# Side-chain replacements in an antibody Fv against a VbhA domain protein

The target is an antitoxin VbhA domain-containing protein from Rathayibacter.

Target sequence, whose residues carry no prefix: MASSSRRWHVGAIVARVRASSAISASGLDTAARAARKLDVLRIADLVDAGRLTSEQAVEQFLRIVDEVSAGPSTSPNPILNG

Starting Fv, with heavy (H:) and light (L:) chains each numbered sequentially: VH: EVQLVQSGAEVKKPGESLKISCKGSGYTGIINIIGWVRQMPGKGLEWMGDILLNYGNTTYSEKFKVQVTISADKSISTAYLQWSSLKASDTAMYYCARDDPKLYNPPGWIFAYWGQGTLVTVSS VL: DIVMTQTPLSLSVTPGQPASISCRSSQSLVHKKYGTNLHWYLQKPGQSPQLLIYKVSNRYSGVPDRFSGSGSGTDFTLKISRVEAEDVGVYYCSQSGPFSTTFGQGTKVEIK

The predicted pose of the binder on its target:
Amino acid sequence: MASSSRRWHVGAIVARVRASSAISASGLDTAARAARKLDVLRIADLVDAGRLTSEQAVEQFLRIVDEVSAGPSTSPNPILNG
Amino acid sequence: EVQLVQSGAEVKKPGESLKISCKGSGYTGIINIIGWVRQMPGKGLEWMGDILLNYGNTTYSEKFKVQVTISADKSISTAYLQWSSLKASDTAMYYCARDDPKLYNPPGWIFAYWGQGTLVTVSS
Amino acid sequence: DIVMTQTPLSLSVTPGQPASISCRSSQSLVHKKYGTNLHWYLQKPGQSPQLLIYKVSNRYSGVPDRFSGSGSGTDFTLKISRVEAEDVGVYYCSQSGPFSTTFGQGTKVEIK
Repeated sequence: MASSSRRWHVGAIVARVRASSAISASGLDTAARAARKLDVLRIADLVDAGRLTSEQAVEQFLRIVDEVSAGPSTSPNPILNG
Repeated sequence: EVQLVQSGAEVKKPGESLKISCKGSGYTGIINIIGWVRQMPGKGLEWMGDILLNYGNTTYSEKFKVQVTISADKSISTAYLQWSSLKASDTAMYYCARDDPKLYNPPGWIFAYWGQGTLVTVSS
Repeated sequence: DIVMTQTPLSLSVTPGQPASISCRSSQSLVHKKYGTNLHWYLQKPGQSPQLLIYKVSNRYSGVPDRFSGSGSGTDFTLKISRVEAEDVGVYYCSQSGPFSTTFGQGTKVEIK
């Protein structure tokens, strides 16, 4: 949609940056970090396309922050609630 | 391994309601989309709409947006296609399909995985 | 909605011979950021559709190299260099956008 850039509010932009930074600083190996960075790009593309709201994107970016900040864990979160 | 398993064939009468399901298996990431595609007997494929499974956001074909409801139950990885009042013209095969996350590139979807289909027959 | 028009609608091919299917969109499918979301599917008799070619020219996993896609803008072509018995079925082109997906009418390919 022509207005995709207008779907981003400041909070979503900040959350995206936080997620990218958390992935880079994580204890994940190189392949796992690359996979999570791709997740960030996919979320952003859905916002640009108008299929995901900024609020929904914030939730997903912050979920990524939480997951990668815990590092490799023996108690993974098996279900992600949106 | 990603699989999409659809509910079984249905035989219904005009005016009855119906809800068919598409259950995905295998964890494939944080973005899951399920599309619904109709194929009338002897006819081609028609996209009906899709849903972001984890969020409930839907997009409908203009043709189908007032005829069906697409919904999801995230807790069991299942999408639904629902009619409140079936017509004989709803007789068709209904497929669900989903993207391969490795191929995802907006603005649209690349349907790499397909369910086996649900035959819905609506007759007097 | 973007209308996708396939020609021919039916094709009868001697085994080993090439086949070519044309797909035309009612408006350009070129996306500056995302490329061209034009895809090809095959539905073999009695089966669900399967992805064959995505984004104009990329073969999906497991698709033989005798299948190739090309085109740009509004005009696209699927070619089968040498048709085999397993290639029979109905071929659909499709475009996908943020708010709609549309399919062509289908091209039925049969062995002569």

The structures and binding changes described here are the predictions of a computational model, and none is an experimental observation.

## 1. H:Asp50Glu

The replacement H:Asp50Glu, in CDR-H2, gives a large predicted loss against the starting design. The aspartate forms a salt bridge with target Arg51. Glutamate keeps the charge but adds a methylene group, and the candidate cannot be placed on the target with confidence. Charge alone therefore seems insufficient, and the position of the carboxylate probably matters too. The starting Fv remains the working design.

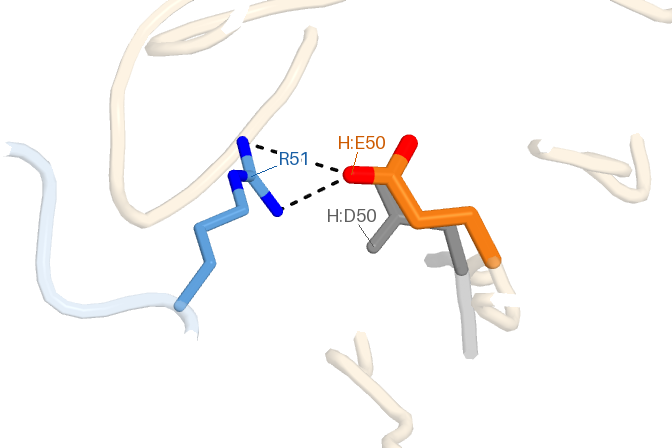
H:Asp50Glu beside target Arg51, with the old side chain in gray, the new one in orange and the target residue in blue. In every panel, a dashed line is a polar contact in that particular model; the text counts only contacts that most of the models share.

## 2. H:Pro106Tyr

With H:Pro106Tyr in CDR-H3, the candidate ranks lower than the working design. The proline rests against target Asp45, whereas the tyrosine variant has no dependable bound structure. One plausible reading is that a bulky aromatic ring does not fit where the loop runs close to the target helix. The replacement is dropped.

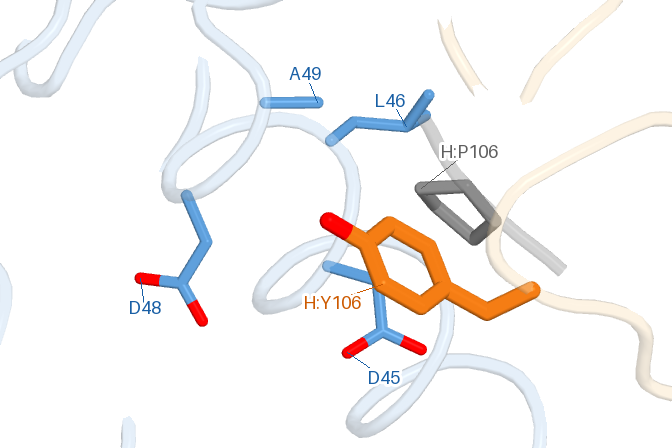
H:Pro106Tyr with target Asp45, Leu46, Asp48 and Ala49.

## 3. H:Asp50Thr

Computed binding goes down with H:Asp50Thr. Threonine is neutral and branched close to the backbone, so it cannot reproduce the salt bridge to target Arg51. That is the likely cost, although the modelled complex is too uncertain to show what the threonine does instead. Aspartate stays.

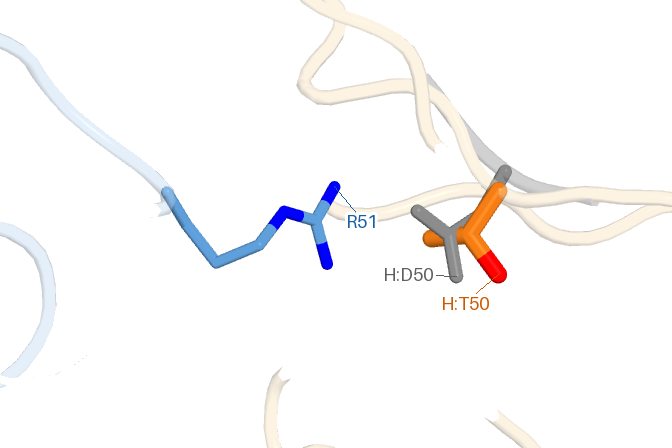
H:Asp50Thr near target Arg51, with the variant superimposed on the earlier design's pose.

## 4. L:Pro98Leu

The CDR-L3 candidate L:Pro98Leu is inferior by the score and is set aside. The proline only grazes target Ala49 and Arg51, and no reliable placement emerges for the leucine variant, so the contacts do not explain the loss. Because proline restricts the backbone, its value may lie in shaping the loop.

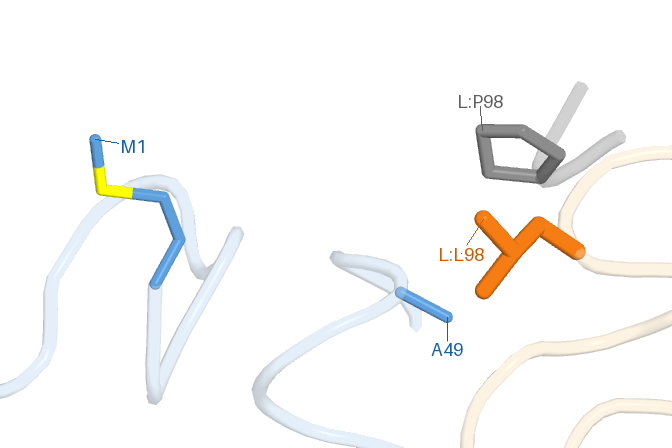
L:Pro98Leu with target Met1 and Ala49.

## 5. H:Pro106Gly

H:Pro106Gly brings a predicted gain. The proline's packing against target Asp45 gives way to a hydrogen bond between the glycine backbone and target Arg42. Nearby, H:Tyr104 shifts its packing from Arg42 to Asp45. In CDR-H2, H:Tyr55 leaves target Leu52 and both contacts and hydrogen-bonds to target Glu59.

Glycine has no side chain and permits backbone angles that proline forbids, which may let CDR-H3 settle more closely around Arg42. A need for room would also account for the loss with tyrosine. This candidate becomes the working design.

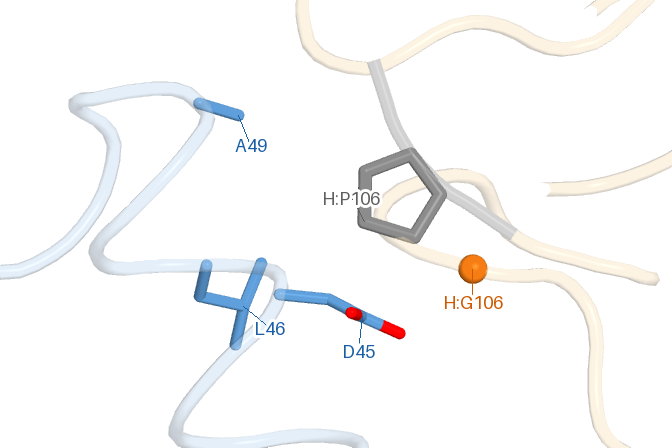
H:Pro106Gly with target Asp45, Leu46 and Ala49.

## 6. H:Tyr104Ile

Computed binding goes down sharply when H:Tyr104Ile is made in CDR-H3. In the working design, the tyrosine lies against target Leu38, Leu41 and Asp45 and makes a hydrogen bond to Asp45. Its ring suits the two leucines, while its hydroxyl can partner an acid. Isoleucine is hydrophobic but shorter and has no polar tip, so it probably cannot serve this mixed surface. The candidate's binding geometry is unresolved, and tyrosine is kept.

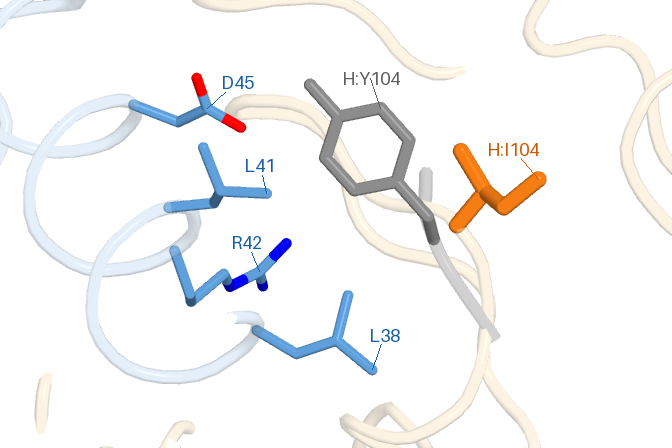
H:Tyr104Ile among target Leu38, Leu41, Arg42 and Asp45.

## 7. H:Pro107Tyr

The candidate carrying H:Pro107Tyr ranks far lower than the working design. This CDR-H3 proline sits against target Asp45 and Ala49, one helical turn apart. Tyrosine could crowd that surface or alter the bend of the loop, but without a trustworthy model of the complex these explanations cannot be separated. Proline is retained.

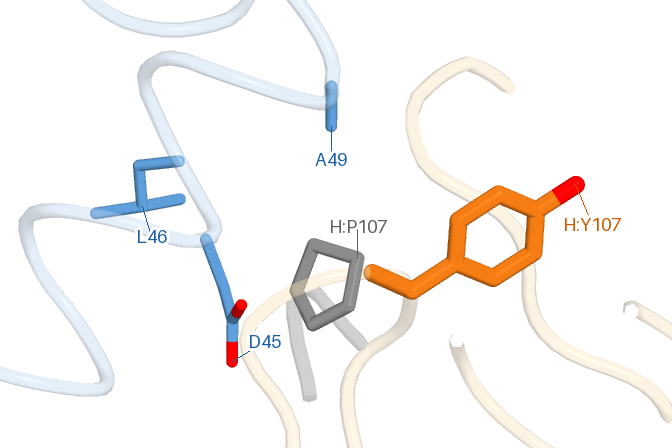
H:Pro107Tyr with target Asp45, Leu46 and Ala49.

## 8. H:Ile30Asp

In CDR-H1, H:Ile30Asp produces a large predicted loss. The isoleucine spans two helical segments of the target, touching Asp39 and Ile43 on one and Gln60, Arg63 and Ile64 on the other. Aspartate would withdraw nonpolar surface from the two target isoleucines and bring a negative charge near Asp39, costs that the neighbouring Arg63 apparently does not offset. This is an inference, since the variant finds no well-defined position on the target. The working design is unchanged.

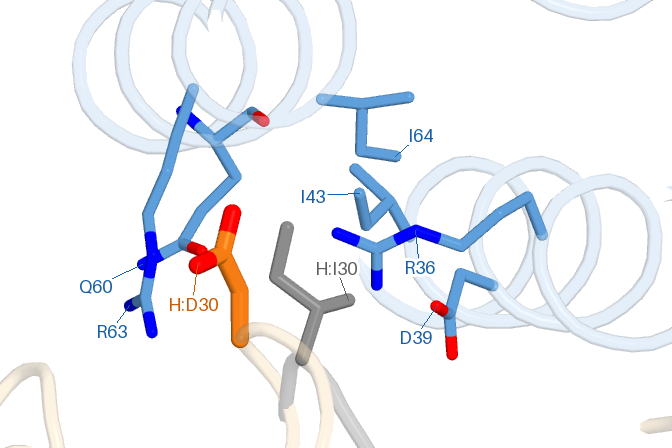
H:Ile30Asp overlaid on the earlier design's pose, with target Arg36, Asp39, Ile43, Gln60, Arg63 and Ile64.

## 9. H:Leu52Met

H:Leu52Met, in CDR-H2, is superior by the score. In the working design, H:Leu52 packs only against the target's own Leu52. Methionine keeps that contact and extends to target Leu46 and Arg51, while H:Tyr55 regains its contact with target Leu52. The longer, unbranched side chain seems better able to follow this largely nonpolar patch. The replacement is carried forward alongside H:Pro106Gly.

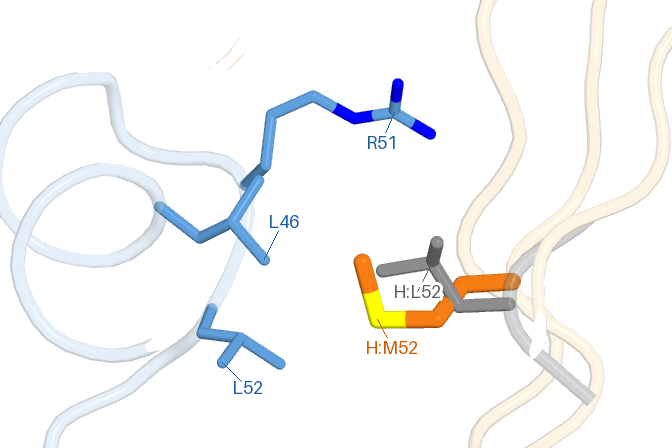
H:Leu52Met with target Leu46, Arg51 and Leu52.

## 10. H:Ile31Val

Computed binding is essentially unchanged by H:Ile31Val in CDR-H1. Isoleucine contacts target Ile43 and Leu46, whereas valine, one carbon smaller, contacts Arg42 and Leu46. The backbone of H:Thr28 gains a hydrogen bond to target Arg36. Against this, H:Ile30 parts from target Ile43, H:Tyr55 parts from target Leu52, and H:Gly106 loses its bond to Arg42. The interface appears to absorb the rearrangement without benefit, so the working design keeps isoleucine.

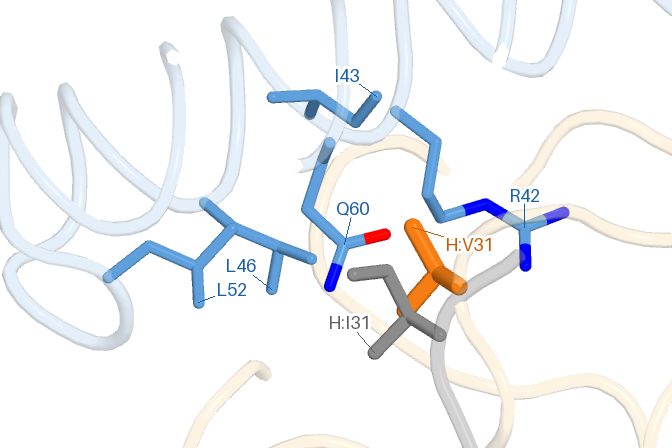
H:Ile31Val with target Arg42, Ile43, Leu46, Leu52 and Gln60.

## 11. L:Tyr34Lys

With L:Tyr34Lys in CDR-L1, computed binding goes up. Tyrosine simply leans on target Asp45. Lysine preserves that packing and adds salt bridges to both Asp45 and Asp48, which lie close together on the target helix.

The surroundings adjust as well: L:Lys33 gives up its own bridge to Asp45, H:Pro107 loses its packing on target Asp45 and Ala49, and H:Asn105 comes against target Arg42. A positive charge placed to reach both acids presumably outweighs the lost contacts. The replacement joins the working design.

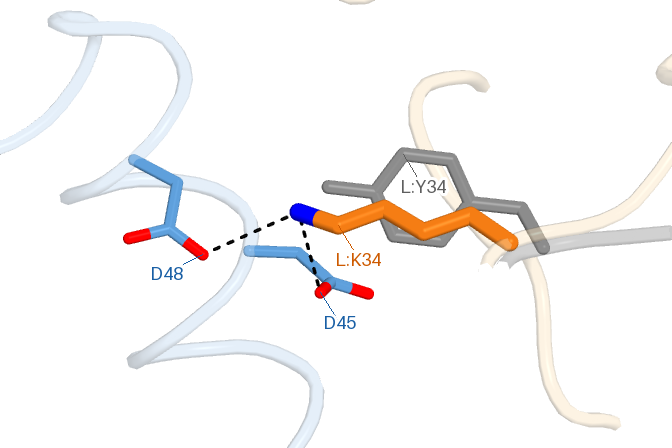
L:Tyr34Lys beside target Asp45 and Asp48.

## 12. H:Met52Leu

The reversion H:Met52Leu ranks lower than the working design. Methionine here contacts target Arg51 and Leu52, while leucine reaches only the latter. Hydrogen bonds appear from H:Asn57 to target Gln56 and from the H:Leu103 backbone to target Arg42. However, the H:Ile30 backbone loses its bond to target Asp39, H:Asn105 leaves Arg42, and L:Lys34 no longer bridges to target Asp48. Methionine is thus favored with either tyrosine or lysine at light-chain position 34, probably for its reach, and it stays.

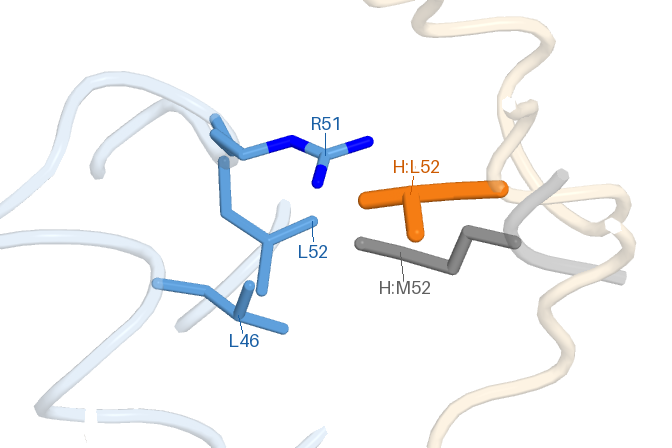
H:Met52Leu with target Leu46, Arg51 and Leu52.

## 13. H:Gly29Ala

H:Gly29Ala, in CDR-H1, ranks about level with the working design. Glycine makes only glancing contact with target Asp39, and alanine merely brushes target Arg36, Asp39, Arg42 and Ile79. In CDR-H3, the backbones of H:Asp100, H:Pro101 and H:Leu103 gain hydrogen bonds to Arg42 as H:Asn105 loses its packing there. The added bonds bring no clear advantage, a reminder that more modelled contacts need not mean a higher rank. Glycine is retained.

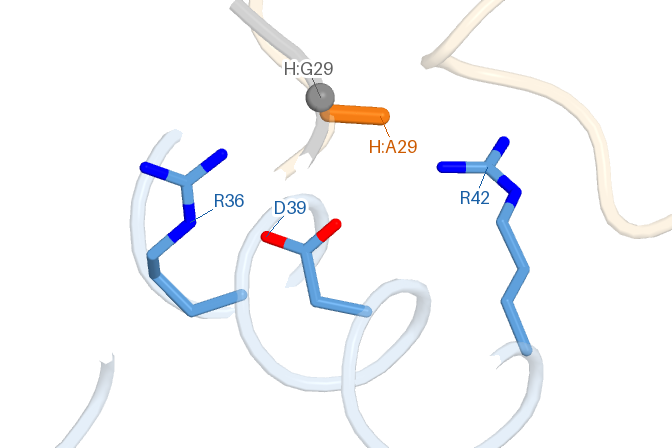
H:Gly29Ala with target Arg36, Asp39 and Arg42.

## 14. L:Lys34Arg

A predicted loss follows L:Lys34Arg. Arginine maintains the packing and salt bridge with target Asp45, but it lacks the bridge to Asp48 and comes close to the like charge of target Arg16. H:Asn105 also loses contact with target Arg42. The compact amino group of lysine seems to suit the acid pair better than the broad guanidinium group on a longer side chain, and lysine remains.

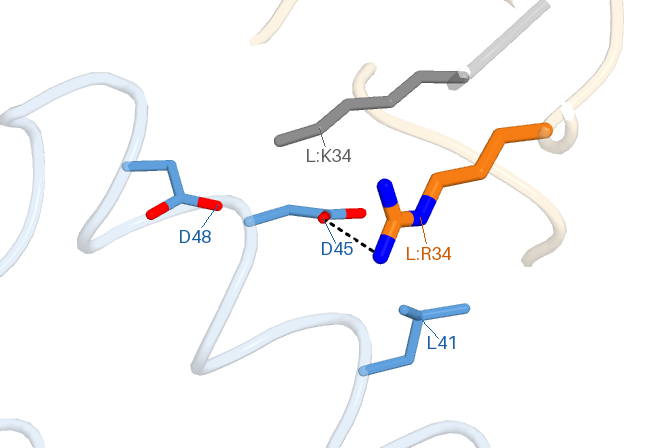
L:Lys34Arg with target Leu41, Asp45 and Asp48.

## 15. H:Asp50Asn

The H:Asp50Asn candidate is far inferior by the score and is not adopted. Asparagine nearly matches aspartate in shape but has no charge for a salt bridge with target Arg51, and its complex cannot be modelled with confidence. Together with the glutamate and threonine results, this suggests that the position needs both a negative charge and a short reach. The contacts do not explain why threonine costs less than the other two.

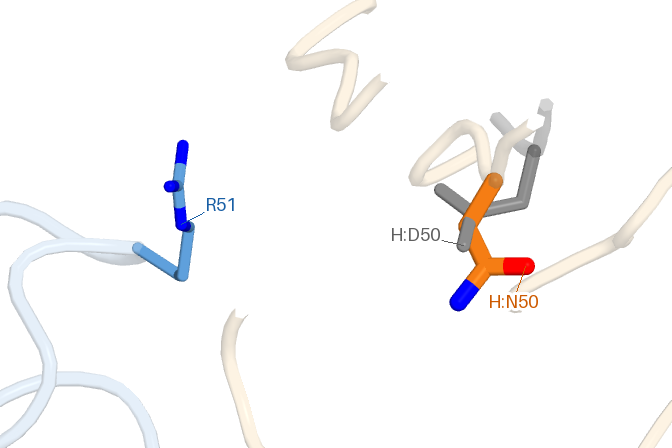
H:Asp50Asn beside target Arg51.

## The final design and what the predictions favor

The best design is H:Leu52Met + H:Pro106Gly + L:Tyr34Lys, the eleventh candidate. It ranks far higher than the starting Fv, and its interface is predicted with confidence.

Final sequence: VH: EVQLVQSGAEVKKPGESLKISCKGSGYTGIINIIGWVRQMPGKGLEWMGDIMLNYGNTTYSEKFKVQVTISADKSISTAYLQWSSLKASDTAMYYCARDDPKLYNGPGWIFAYWGQGTLVTVSS VL: DIVMTQTPLSLSVTPGQPASISCRSSQSLVHKKKGTNLHWYLQKPGQSPQLLIYKVSNRYSGVPDRFSGSGSGTDFTLKISRVEAEDVGVYYCSQSGPFSTTFGQGTKVEIK

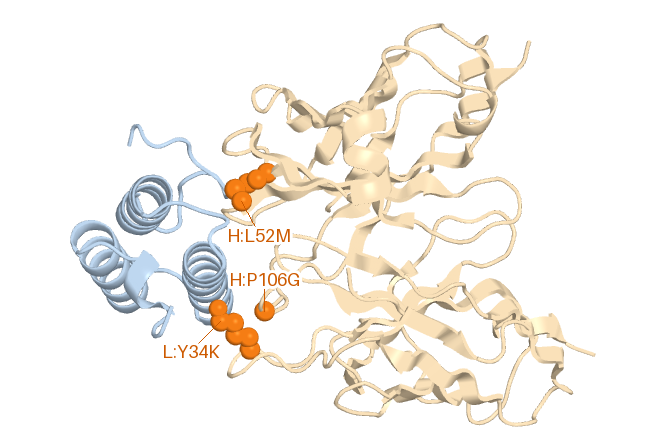
The whole final complex, with the target in pale blue, the binder in pale orange and the side chains that differ from the start as orange spheres.

The predictions favor closely matched charges at two sites. Target Arg51 is best served by H:Asp50, supported by hydrogen bonds from H:Asn57, H:Thr59 and the L:Pro98 backbone and by packing from L:Phe99. Target Asp45 and Asp48 favor L:Lys34, which reaches both.

The nonpolar surfaces call for hydrophobic side chains: H:Ile30 against target Ile43 and Ile64, H:Ile31 or a valine against target Leu46, and the flexible H:Met52 against target Arg51 and Leu52. Tyrosine suits the mixed surfaces. H:Tyr104 covers target Leu38 and Leu41 while bonding to Asp45, and H:Tyr55, though never itself varied, rests on target Leu52 while bonding to Glu59 and Gln60. Target Arg42 is met by the CDR-H3 backbone at H:Gly106 and H:Gly108.

The predictions disfavor changing the length or charge of H:Asp50, placing an acid at H:Ile30, exchanging H:Tyr104 for isoleucine, and introducing tyrosine at H:Gly106 or H:Pro107. They also argue against leucine in place of L:Pro98 or H:Met52, and against arginine in place of L:Lys34. At both charged sites, computed binding depends on the shape of the side chain as well as the sign of its charge.